The target is a xylose isomerase-like TIM barrel domain-containing protein from Micromonosporaceae.

Target sequence: MRDDHPIDRLVAKVEGTAPASVANSMRVSSEQLASRRQWVLGPPELFDESDVRDARSLGLALSIYTARPPWGEGLDRTIDRAHLSEVRELLGEICRISSEHHVSLVVDFAGESIGTVEQGRMNESLEIGLIGEWERVLDERDE

Starting minibinder: SFDEFFRFLVRRMMREIREALEEIEEDGDGEDAEELLEELLRVLAVWLEVLLRFLIRMLERNQ

Predicted starting complex, target first:
């Protein structure tokens, strides 16, 4: 039997080989994000396998409740807004890292590719799609 | 691009449909199957509304 509010992960993973400076910056960012606020399902978690020759995987992952359908159906609106805020904060840090270190990241949600961050900027799928549609749905429900 | 997010929504919907169908198969004696199918169709209808609202917004953005 499935829960009415499954837990899914938003994952931002560095494309290609990441230098140690990027891994260090992401570790610092994960610690700073963790201390900056309370996270509904825990703070973003670092995963770092960049020192393994056959598996190069570096990024941050955040757990969130998802609704059925996505965004807000049946989920407490305060919790859903908190998750939107959490995702904005995480992606803001991802954009900063991308800009500072000149790296690109691929963003997956629930195991599905959803967008990219390149040159410190979210693409339209993230900015207008993920963030924009999530915000619009919550705003329509709050009127 | 916007079609990337639409593809994400479709993939997400299809996975949920598949998982629901697998639950119906696992509940295999059939006593609850009609109720599970009705719930799946309701969830599908809501997903289709989400997709249509997004497509309408894409069209309006191009205006």
């Amino acid at each position: 039997m499935r829960d009415d509010h499954p837990i899914d992960r938003l994952v931002a993973k560095v494309e290609g080989t990441a230098p140690a400076s990027v891994a260090n910056s992401m570790r610092v960012s994960s610690e700073q994000l963790a201390s900056r606020r309370q996270w509904v399902l825990g703070p973003p978690e670092l995963f770092d396998e960049s020192d393994v020759r056959d598996a190069r995987s570096l990024g941050l992952a955040l757990s969130i409740y998802t609704a059925r359908p996505p965004w807000g159906e049946g989920l407490d609106r305060t919790i859903d807004r908190a998750h939107l805020s959490e995702v904005r904060e995480l992606l803001g840090e991802i954009c900063r890292i991308s800009s500072e270190h000149h790296v690109s990241l691929v963003v997956d949600f629930a195991g599905e590719s959803i967008g990219t961050v390149e040159q410190g900027r979210m693409n339209e799928s993230l900015e207008i799609g993920l963030i924009g549609e999530w915000e619009r749905v919550l705003d329509e429900r709050d009127e | 691009s916007f079609d990337e997010f639409f593809r994400f929504l479709v993939r997400r919907m299809m996975r949920e449909i598949r998982e629901a169908l697998e639950e119906i198969e696992e509940d295999g004696d059939g006593e609850d199957a009609e109720e599970l199918l009705e719930e799946l169709l309701r969830v599908l209808a809501v997903w289709l509304e989400v997709l249509l609202r997004f497509l309408i917004r894409m069209l309006e953005r191009n205006q």

Every structure and binding outcome here is a prediction from a computed model, not a measurement.

Q: In the starting binder, Phe2 rests against target Ile128, while Arg53 forms a salt bridge with target Glu140 but sits near the like-charged Arg136. Is Phe2Asp + Arg53His an upgrade for binding?

A: Yes, it's a predicted upgrade, and both swaps carry forward. Asp2 hydrogen bonds to the backbone of target Glu124 despite their shared charge, and His53 hydrogen bonds to target Glu133 and Arg136. The new bonds and relief from arginine repulsion may both help, though neither swap can take the credit alone.

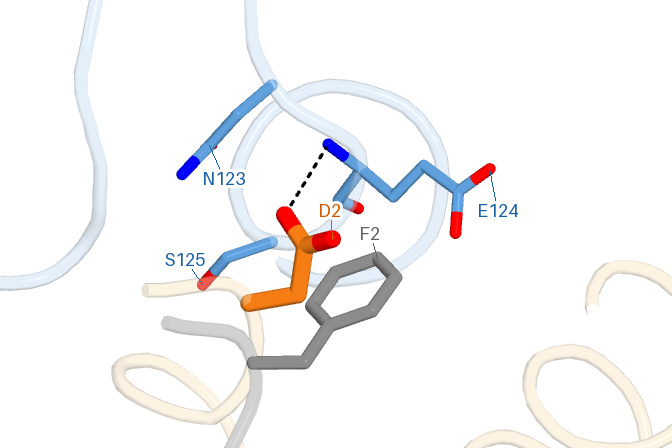
Phe2Asp near target Asn123, Glu124 and Ser125, with the old binder laid onto the new pose, the old side chain gray, the new one orange and target residues blue. In every panel, a dashed line is a polar contact in that particular model; the discussion ignores those that don't recur across predictions.

Q: Binder Asp2 now bonds to target Glu124, and binder Arg11 lies against target Glu112. Does Asp2Asn + Arg11Glu weaken or strengthen the association?

A: It weakens it sharply in the prediction, which finds no reliable way to seat the binder. Putting a negative charge beside target Glu112 is a plausible cause, but Asn2 may contribute.

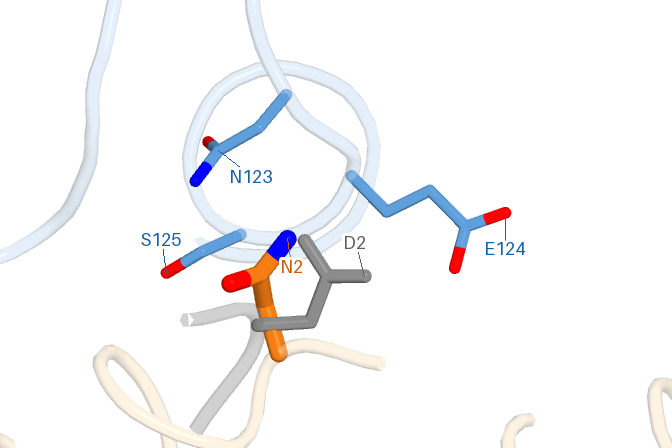
Asp2Asn beside target Asn123, Glu124 and Ser125.

Q: Met58, in the binder's second helix, touches target Glu124 and Ile128. What consequence does Met58Leu have for binding?

A: Essentially none is predicted, so Met58 stays. Leu58 keeps the contact with target Glu124 and loses Ile128, suggesting that this particular contact adds little.

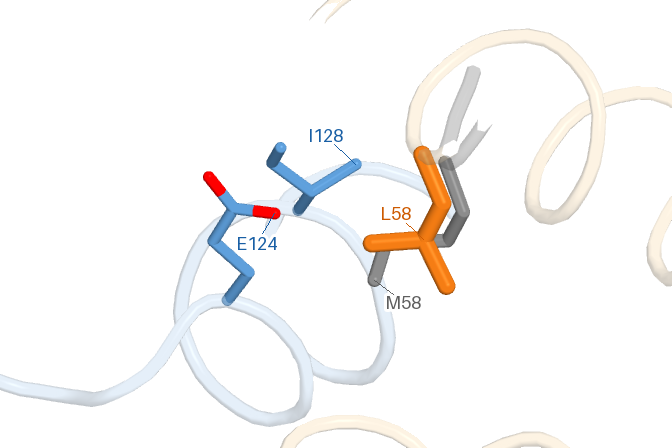
Met58Leu with target Glu124 and Ile128.

Q: Trp47, on the same helix, leans on target Pro69 and Pro70. Does Trp47Tyr undermine what the best design so far does well?

A: No, it is predicted to build on it, and Tyr47 is kept. Tyrosine meets the same prolines. Aromatic rings generally sit well against proline, but the contacts don't explain why the smaller one does better.

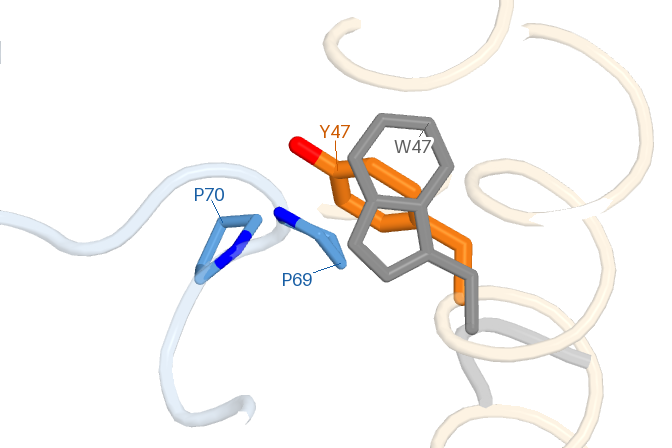
Trp47Tyr against target Pro69 and Pro70.

Q: Phe8, in the binder's first helix, nestles against target Phe109, Glu112 and Ile114. Is Phe8Lys a neutral change for binding?

A: No, it's predicted to be highly detrimental, leaving no trustworthy bound structure. Lysine could in principle pair with target Glu112, but it probably makes a poor substitute for a ring against the greasy Phe109 and Ile114.

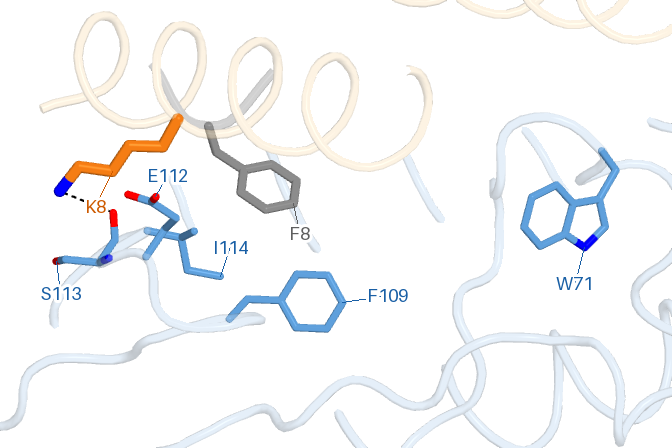
Phe8Lys among target Phe109, Glu112 and Ile114.

Q: Binder Phe5 is surrounded by target Trp71, Ile114, Ser125, Gly129, Leu130 and Glu133, while binder Val43 touches target Pro69. Is Phe5Thr + Val43Trp an upgrade over the best design so far?

A: No, it's a steep predicted downgrade, and the binder's placement becomes uncertain. Threonine may leave a largely hydrophobic pocket underfilled, tryptophan may crowd the proline, or both.

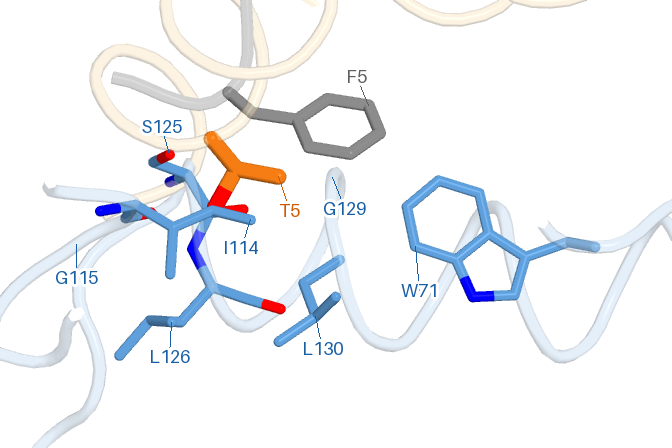
Phe5Thr near target Trp71, Ile114 and Leu130, with the variant laid onto the earlier design's pose.

Q: Binder Phe8 contacts target Phe109, Glu112 and Ile114. Binder Ala20 has no lasting partner, and Arg61 touches target Ile128 and forms a salt bridge with Glu124. Does Phe8Trp + Ala20Ile + Arg61His weaken or strengthen the association?

A: It strengthens the modeled association, and all three swaps carry forward. Trp8 stays against target Phe109 and Ile114 and adds a hydrogen bond to the Phe109 backbone. Ile20 only grazes target Arg2, His61 hydrogen bonds to target Glu124, and binder Asp2 and Glu4 gain bonds to target Ser125. Tryptophan's ring NH, which phenylalanine lacks, is an appealing explanation, but this design doesn't isolate it.

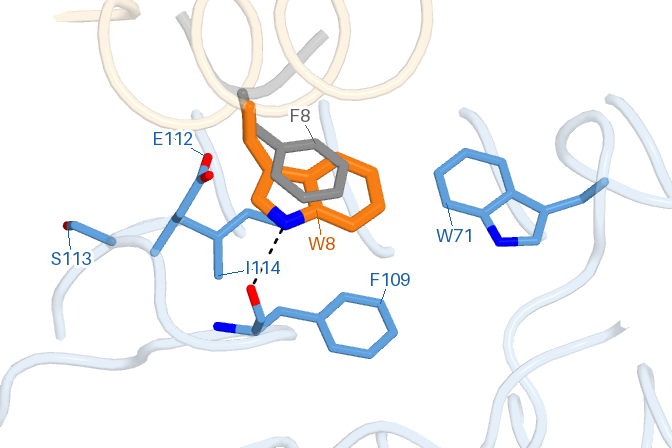
Phe8Trp beside target Phe109, Glu112 and Ile114.

Q: Arg12, in the binder's first helix, hydrogen bonds to the backbone of Ala67 in a target loop. What does Arg12Asn do to binding?

A: Predicted binding becomes weaker. Asn12 makes no persistent contact with the target, probably because it is too short to reach the loop.

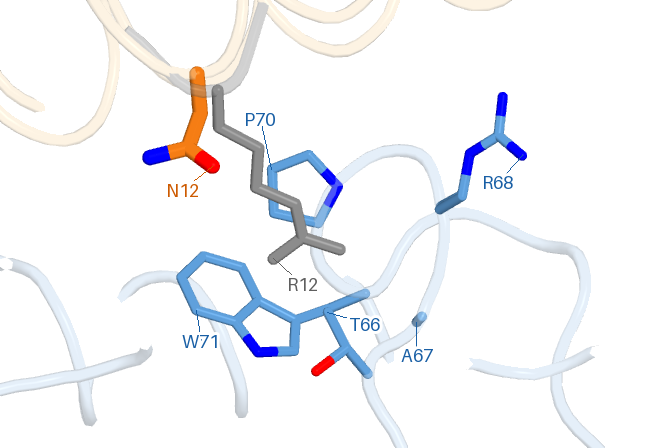
Arg12Asn near target Thr66, Ala67 and Arg68.

Q: Binder Phe5 fills the pocket lined by target Trp71, Ile114 and Leu130, and binder Arg12 reaches target Ala67. Does Phe5Asn + Arg12His undermine the best design so far?

A: Yes, it badly undermines predicted binding, and no dependable complex emerges. A small polar amide seems ill suited to that pocket, though the loss of arginine could also matter.

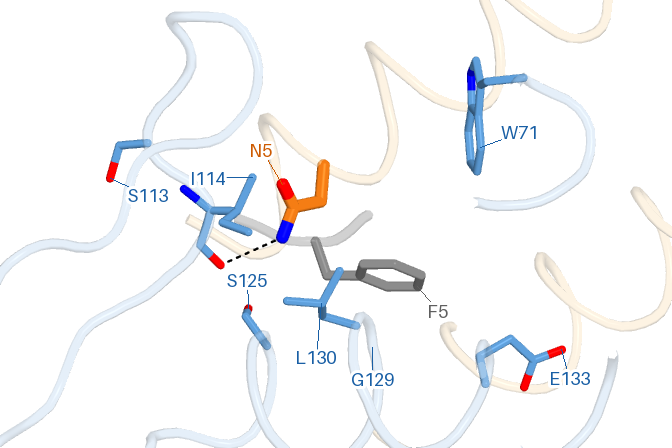
Phe5Asn among target Trp71, Ile114, Gly129 and Leu130.

Q: Is Arg12His alone, replacing the binder's link to the target Ala67 backbone, a neutral change?

A: No, it's detrimental in the model. His12 just brushes target Thr66, so histidine, like asparagine, appears to lack the necessary reach. The loss is smaller than in the previous design, which suggests that Phe5Asn does damage of its own.

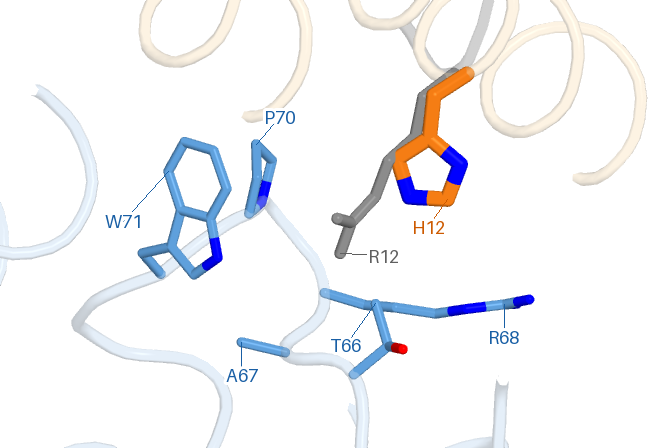
Arg12His near target Thr66, Ala67 and Arg68.

Q: Binder Asp2 makes a backbone hydrogen bond to target Ser125, and binder His53 bonds to target Glu133 and Arg136. Is Asp2Leu + His53Asp an upgrade?

A: No, it's a large computed downgrade. Leu2 settles against target Glu124 and Ile128, while binder Glu4 loses its hydrogen bonds to target Ser125. Asp53 gains a salt bridge with target Arg136 but sits close to the negative Glu133. A neutral histidine may suit that mixed-charge spot better, although the changes near the binder's tip could be just as costly.

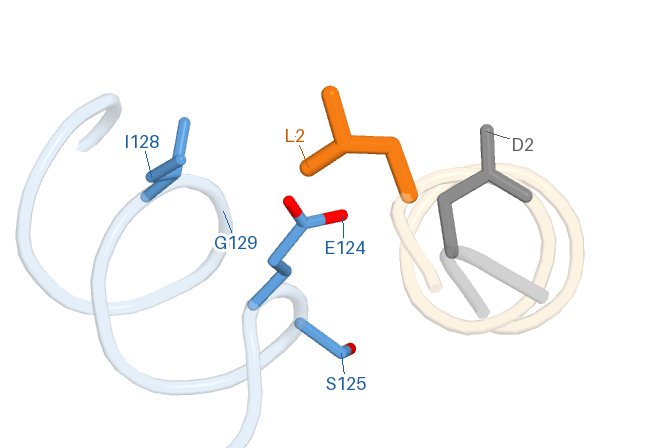
Asp2Leu beside target Glu124, Ser125 and Ile128.

Q: Phe54, in the binder's second helix, lies across Ile128, Gly129 and Glu133 of a target helix. Does Phe54Met weaken or strengthen the association?

A: It is predicted to weaken it greatly. Met54 retains only target Glu133, and binder Asp2, Glu4 and Met58 lose contacts too. Glycine leaves a shallow hollow on a helix surface, which a broad, rigid ring probably covers better than a flexible chain.

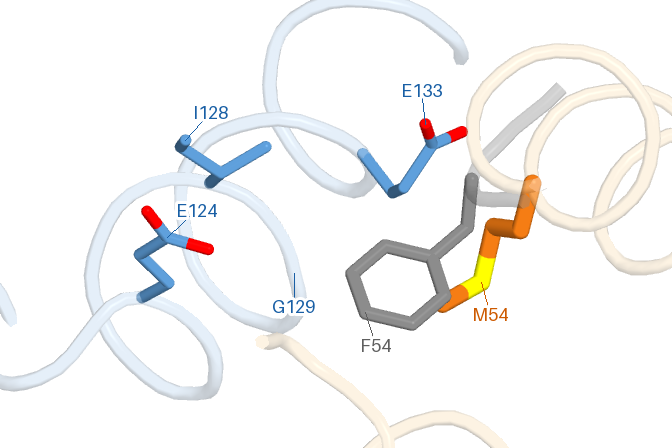
Phe54Met against target Ile128, Gly129 and Glu133.

Q: Binder Glu49 pairs with target Arg136 near the like-charged Glu140. Binder Phe54 covers the patch around target Gly129, and binder Arg57 touches target Ile128. What consequence does Glu49Ile + Phe54Glu + Arg57Glu have?

A: Computed binding becomes much weaker, and the model cannot place the binder with confidence. The swaps remove a salt bridge and a ring while putting negative charges near where target Glu133 would sit. Any of these could contribute.

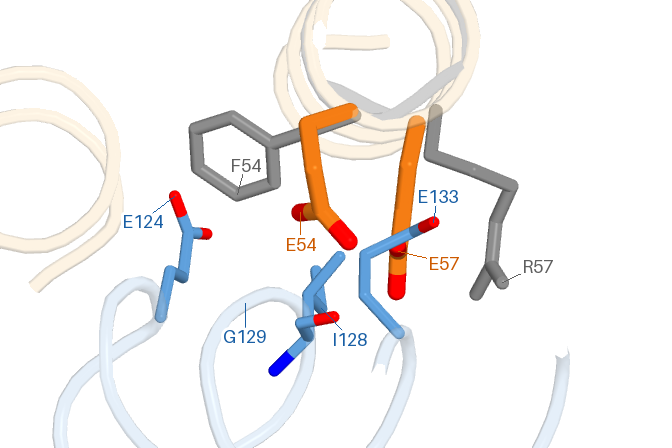
Phe54Glu + Arg57Glu near target Ile128, Gly129 and Glu133, with the variant laid onto the earlier design's pose.

Q: Binder Leu9 skims target Pro70, Glu49 pairs with target Arg136, and Phe54 spans target Ile128, Gly129 and Glu133. Does Leu9Tyr + Glu49Asp + Phe54Leu undermine the best design so far?

A: Yes, it undermines predicted binding. Tyr9 gains a hydrogen bond to the target Pro70 backbone and Asp49 preserves the salt bridge, but Leu54 reaches only target Glu133, and binder Phe5 loses some contacts. The resemblance to Phe54Met points to the missing ring, though the other swaps may affect the size of the loss.

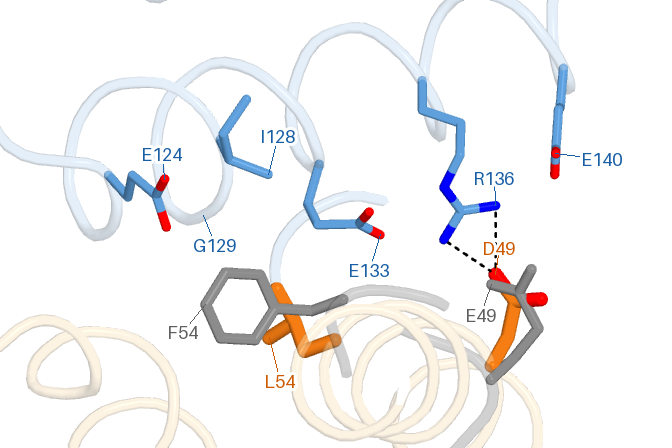
Phe54Leu + Glu49Asp with target Ile128, Gly129, Glu133, Arg136 and Glu140.

Q: Along the binder's first helix, Trp8 meets target Phe109 and Ile114, Leu9 grazes target Pro70, and Arg12 bonds to target Ala67. Is Trp8Met + Leu9Phe + Arg12Leu neutral for binding?

A: No, it's expected to be very detrimental, with no convincing bound arrangement. Neither Met8 nor Leu12 has a side chain that can donate a hydrogen bond to the target backbone, so greasiness alone may be insufficient here. The role of the bulkier Phe9 is unresolved.

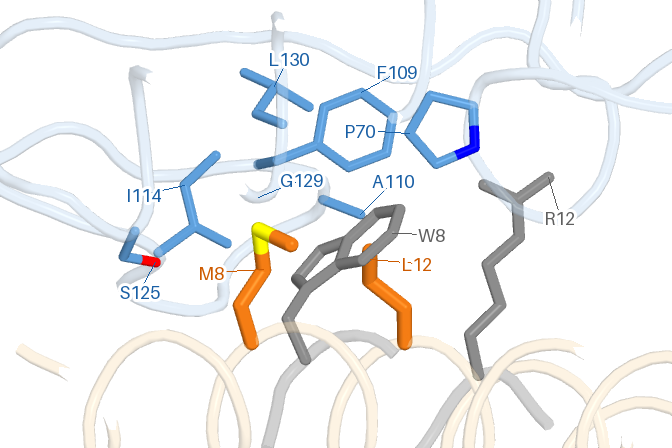
Trp8Met + Arg12Leu near target Pro70, Phe109 and Ile114.

Q: Asp3, at the start of the binder's first helix, makes only glancing contact with target Ser125. Is Asp3Pro an upgrade?

A: No, it's a predicted sideways move, and Asp3 stays. Pro3 makes the same light contact, although binder Asp2 loses its backbone bond to target Ser125. Proline is often tolerated in a helix's first turn, which may explain the indifference.

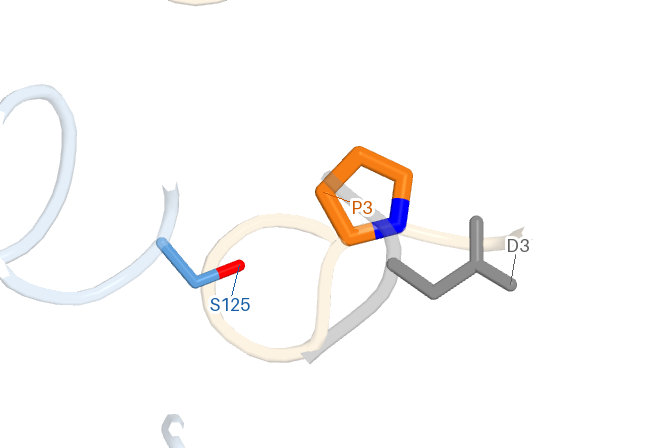
Asp3Pro beside target Ser125.

Q: Binder Glu4 lies against target Ile114 and Gly115 and bonds to Asn123 and Ser125. Binder Trp8 bonds to target Phe109, while binder Ile56 has no regular partner. Does Glu4Gln + Trp8Phe + Ile56Arg weaken or strengthen the association?

A: It weakens the modeled association. Gln4 keeps the bond to target Asn123 but trades its side-chain bond to Ser125 for one to Ser113. Phe8 covers the hydrophobic patch without the backbone hydrogen bond, and Arg56 finds no stable contact. The altered bonding at binder positions 4 and 8 is the likeliest cause.

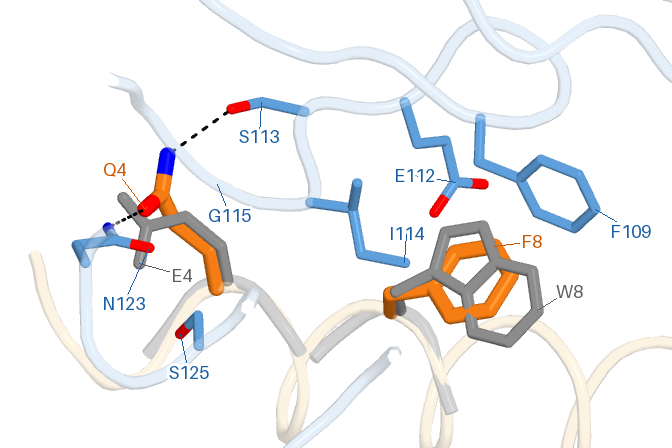
Glu4Gln + Trp8Phe with target Phe109, Ser113, Ile114, Asn123 and Ser125.

Q: Binder Trp8 covers target Phe109 and Ile114 while bonding to the Phe109 backbone. What does Trp8Asn do to binding?

A: Predicted binding becomes far weaker, with no well-defined position for the binder. Asparagine can donate hydrogen bonds but offers little nonpolar surface. Together with the lysine result, this suggests that the ring's hydrophobic bulk matters most.

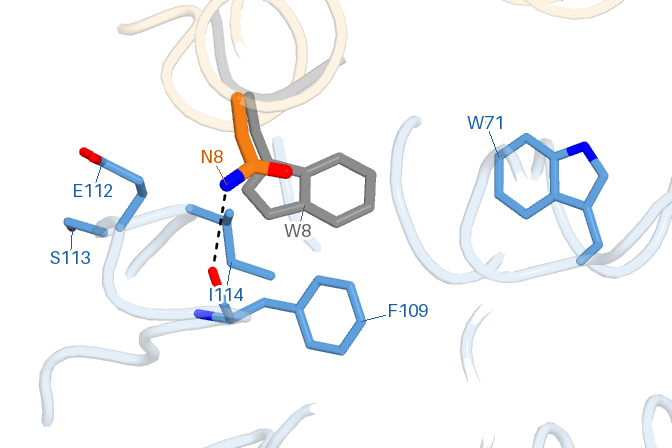
Trp8Asn among target Trp71, Phe109 and Ile114.

Q: Binder Arg11 forms a salt bridge with Glu112 on a target strand. Does Arg11Phe undermine what the best design so far does well?

A: Yes, severely, according to the prediction. Phe11 still touches target Glu112 but cannot pair with its charge, and binder Glu4 loses hydrogen bonds to target Asn123 and Ser125. New contacts with target Arg68, Pro69 and Pro70 apparently don't compensate. The arginine may help hold the first helix in place.

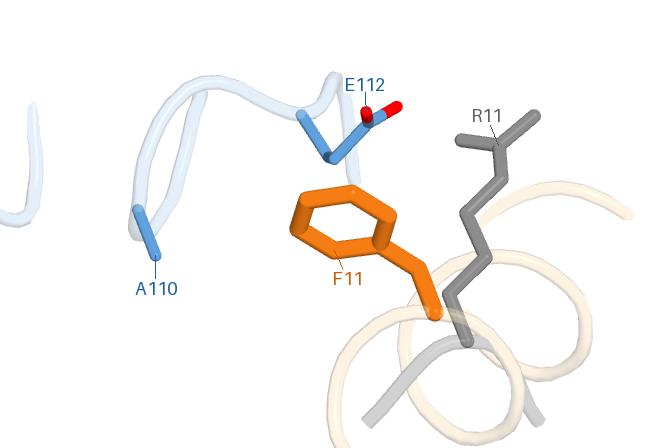
Arg11Phe beside target Ala110 and Glu112.

The best design overall carries Phe2Asp + Phe8Trp + Ala20Ile + Trp47Tyr + Arg53His + Arg61His. Its interface is modeled with confidence, and it is predicted to bind far better than the starting design.

Final sequence: SDDEFFRWLVRRMMREIREILEEIEEDGDGEDAEELLEELLRVLAVYLEVLLHFLIRMLEHNQ

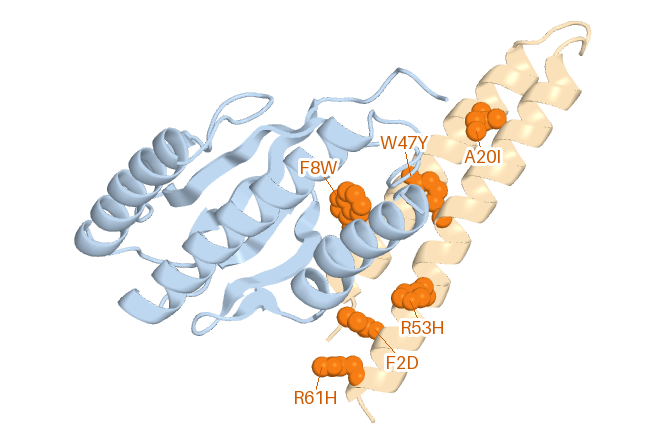
The whole final complex, with the target pale blue, the binder pale orange and side chains that differ from the start as orange spheres.

For this target, the predictions favor aromatic anchors at binder positions 5, 8 and 54. Phe5 fills the pocket by target Trp71, Ile114 and Leu130, Trp8 covers target Phe109 and Ile114, and Phe54 lies over target Ile128 and Gly129. At binder position 47, beside target Pro70, tyrosine is preferred to tryptophan.

Around those rings, the predictions favor well-matched polar side chains on the binder: Arg11 for target Glu112, the long Arg12 for the target Ala67 backbone, and probably Glu4 for target Asn123 and Ser125. Binder Asp2, His53 and His61 also make hydrogen bonds, though each arrives with other swaps and its individual value is uncertain. Binder positions 3 and 58 tolerate the swaps tried.

The changes to avoid, by these predictions, are replacing the anchor rings with small, charged or flexible side chains, shortening binder Arg12, and removing the positive charge of Arg11. Acidic residues facing target Glu112 or Glu133 also look risky.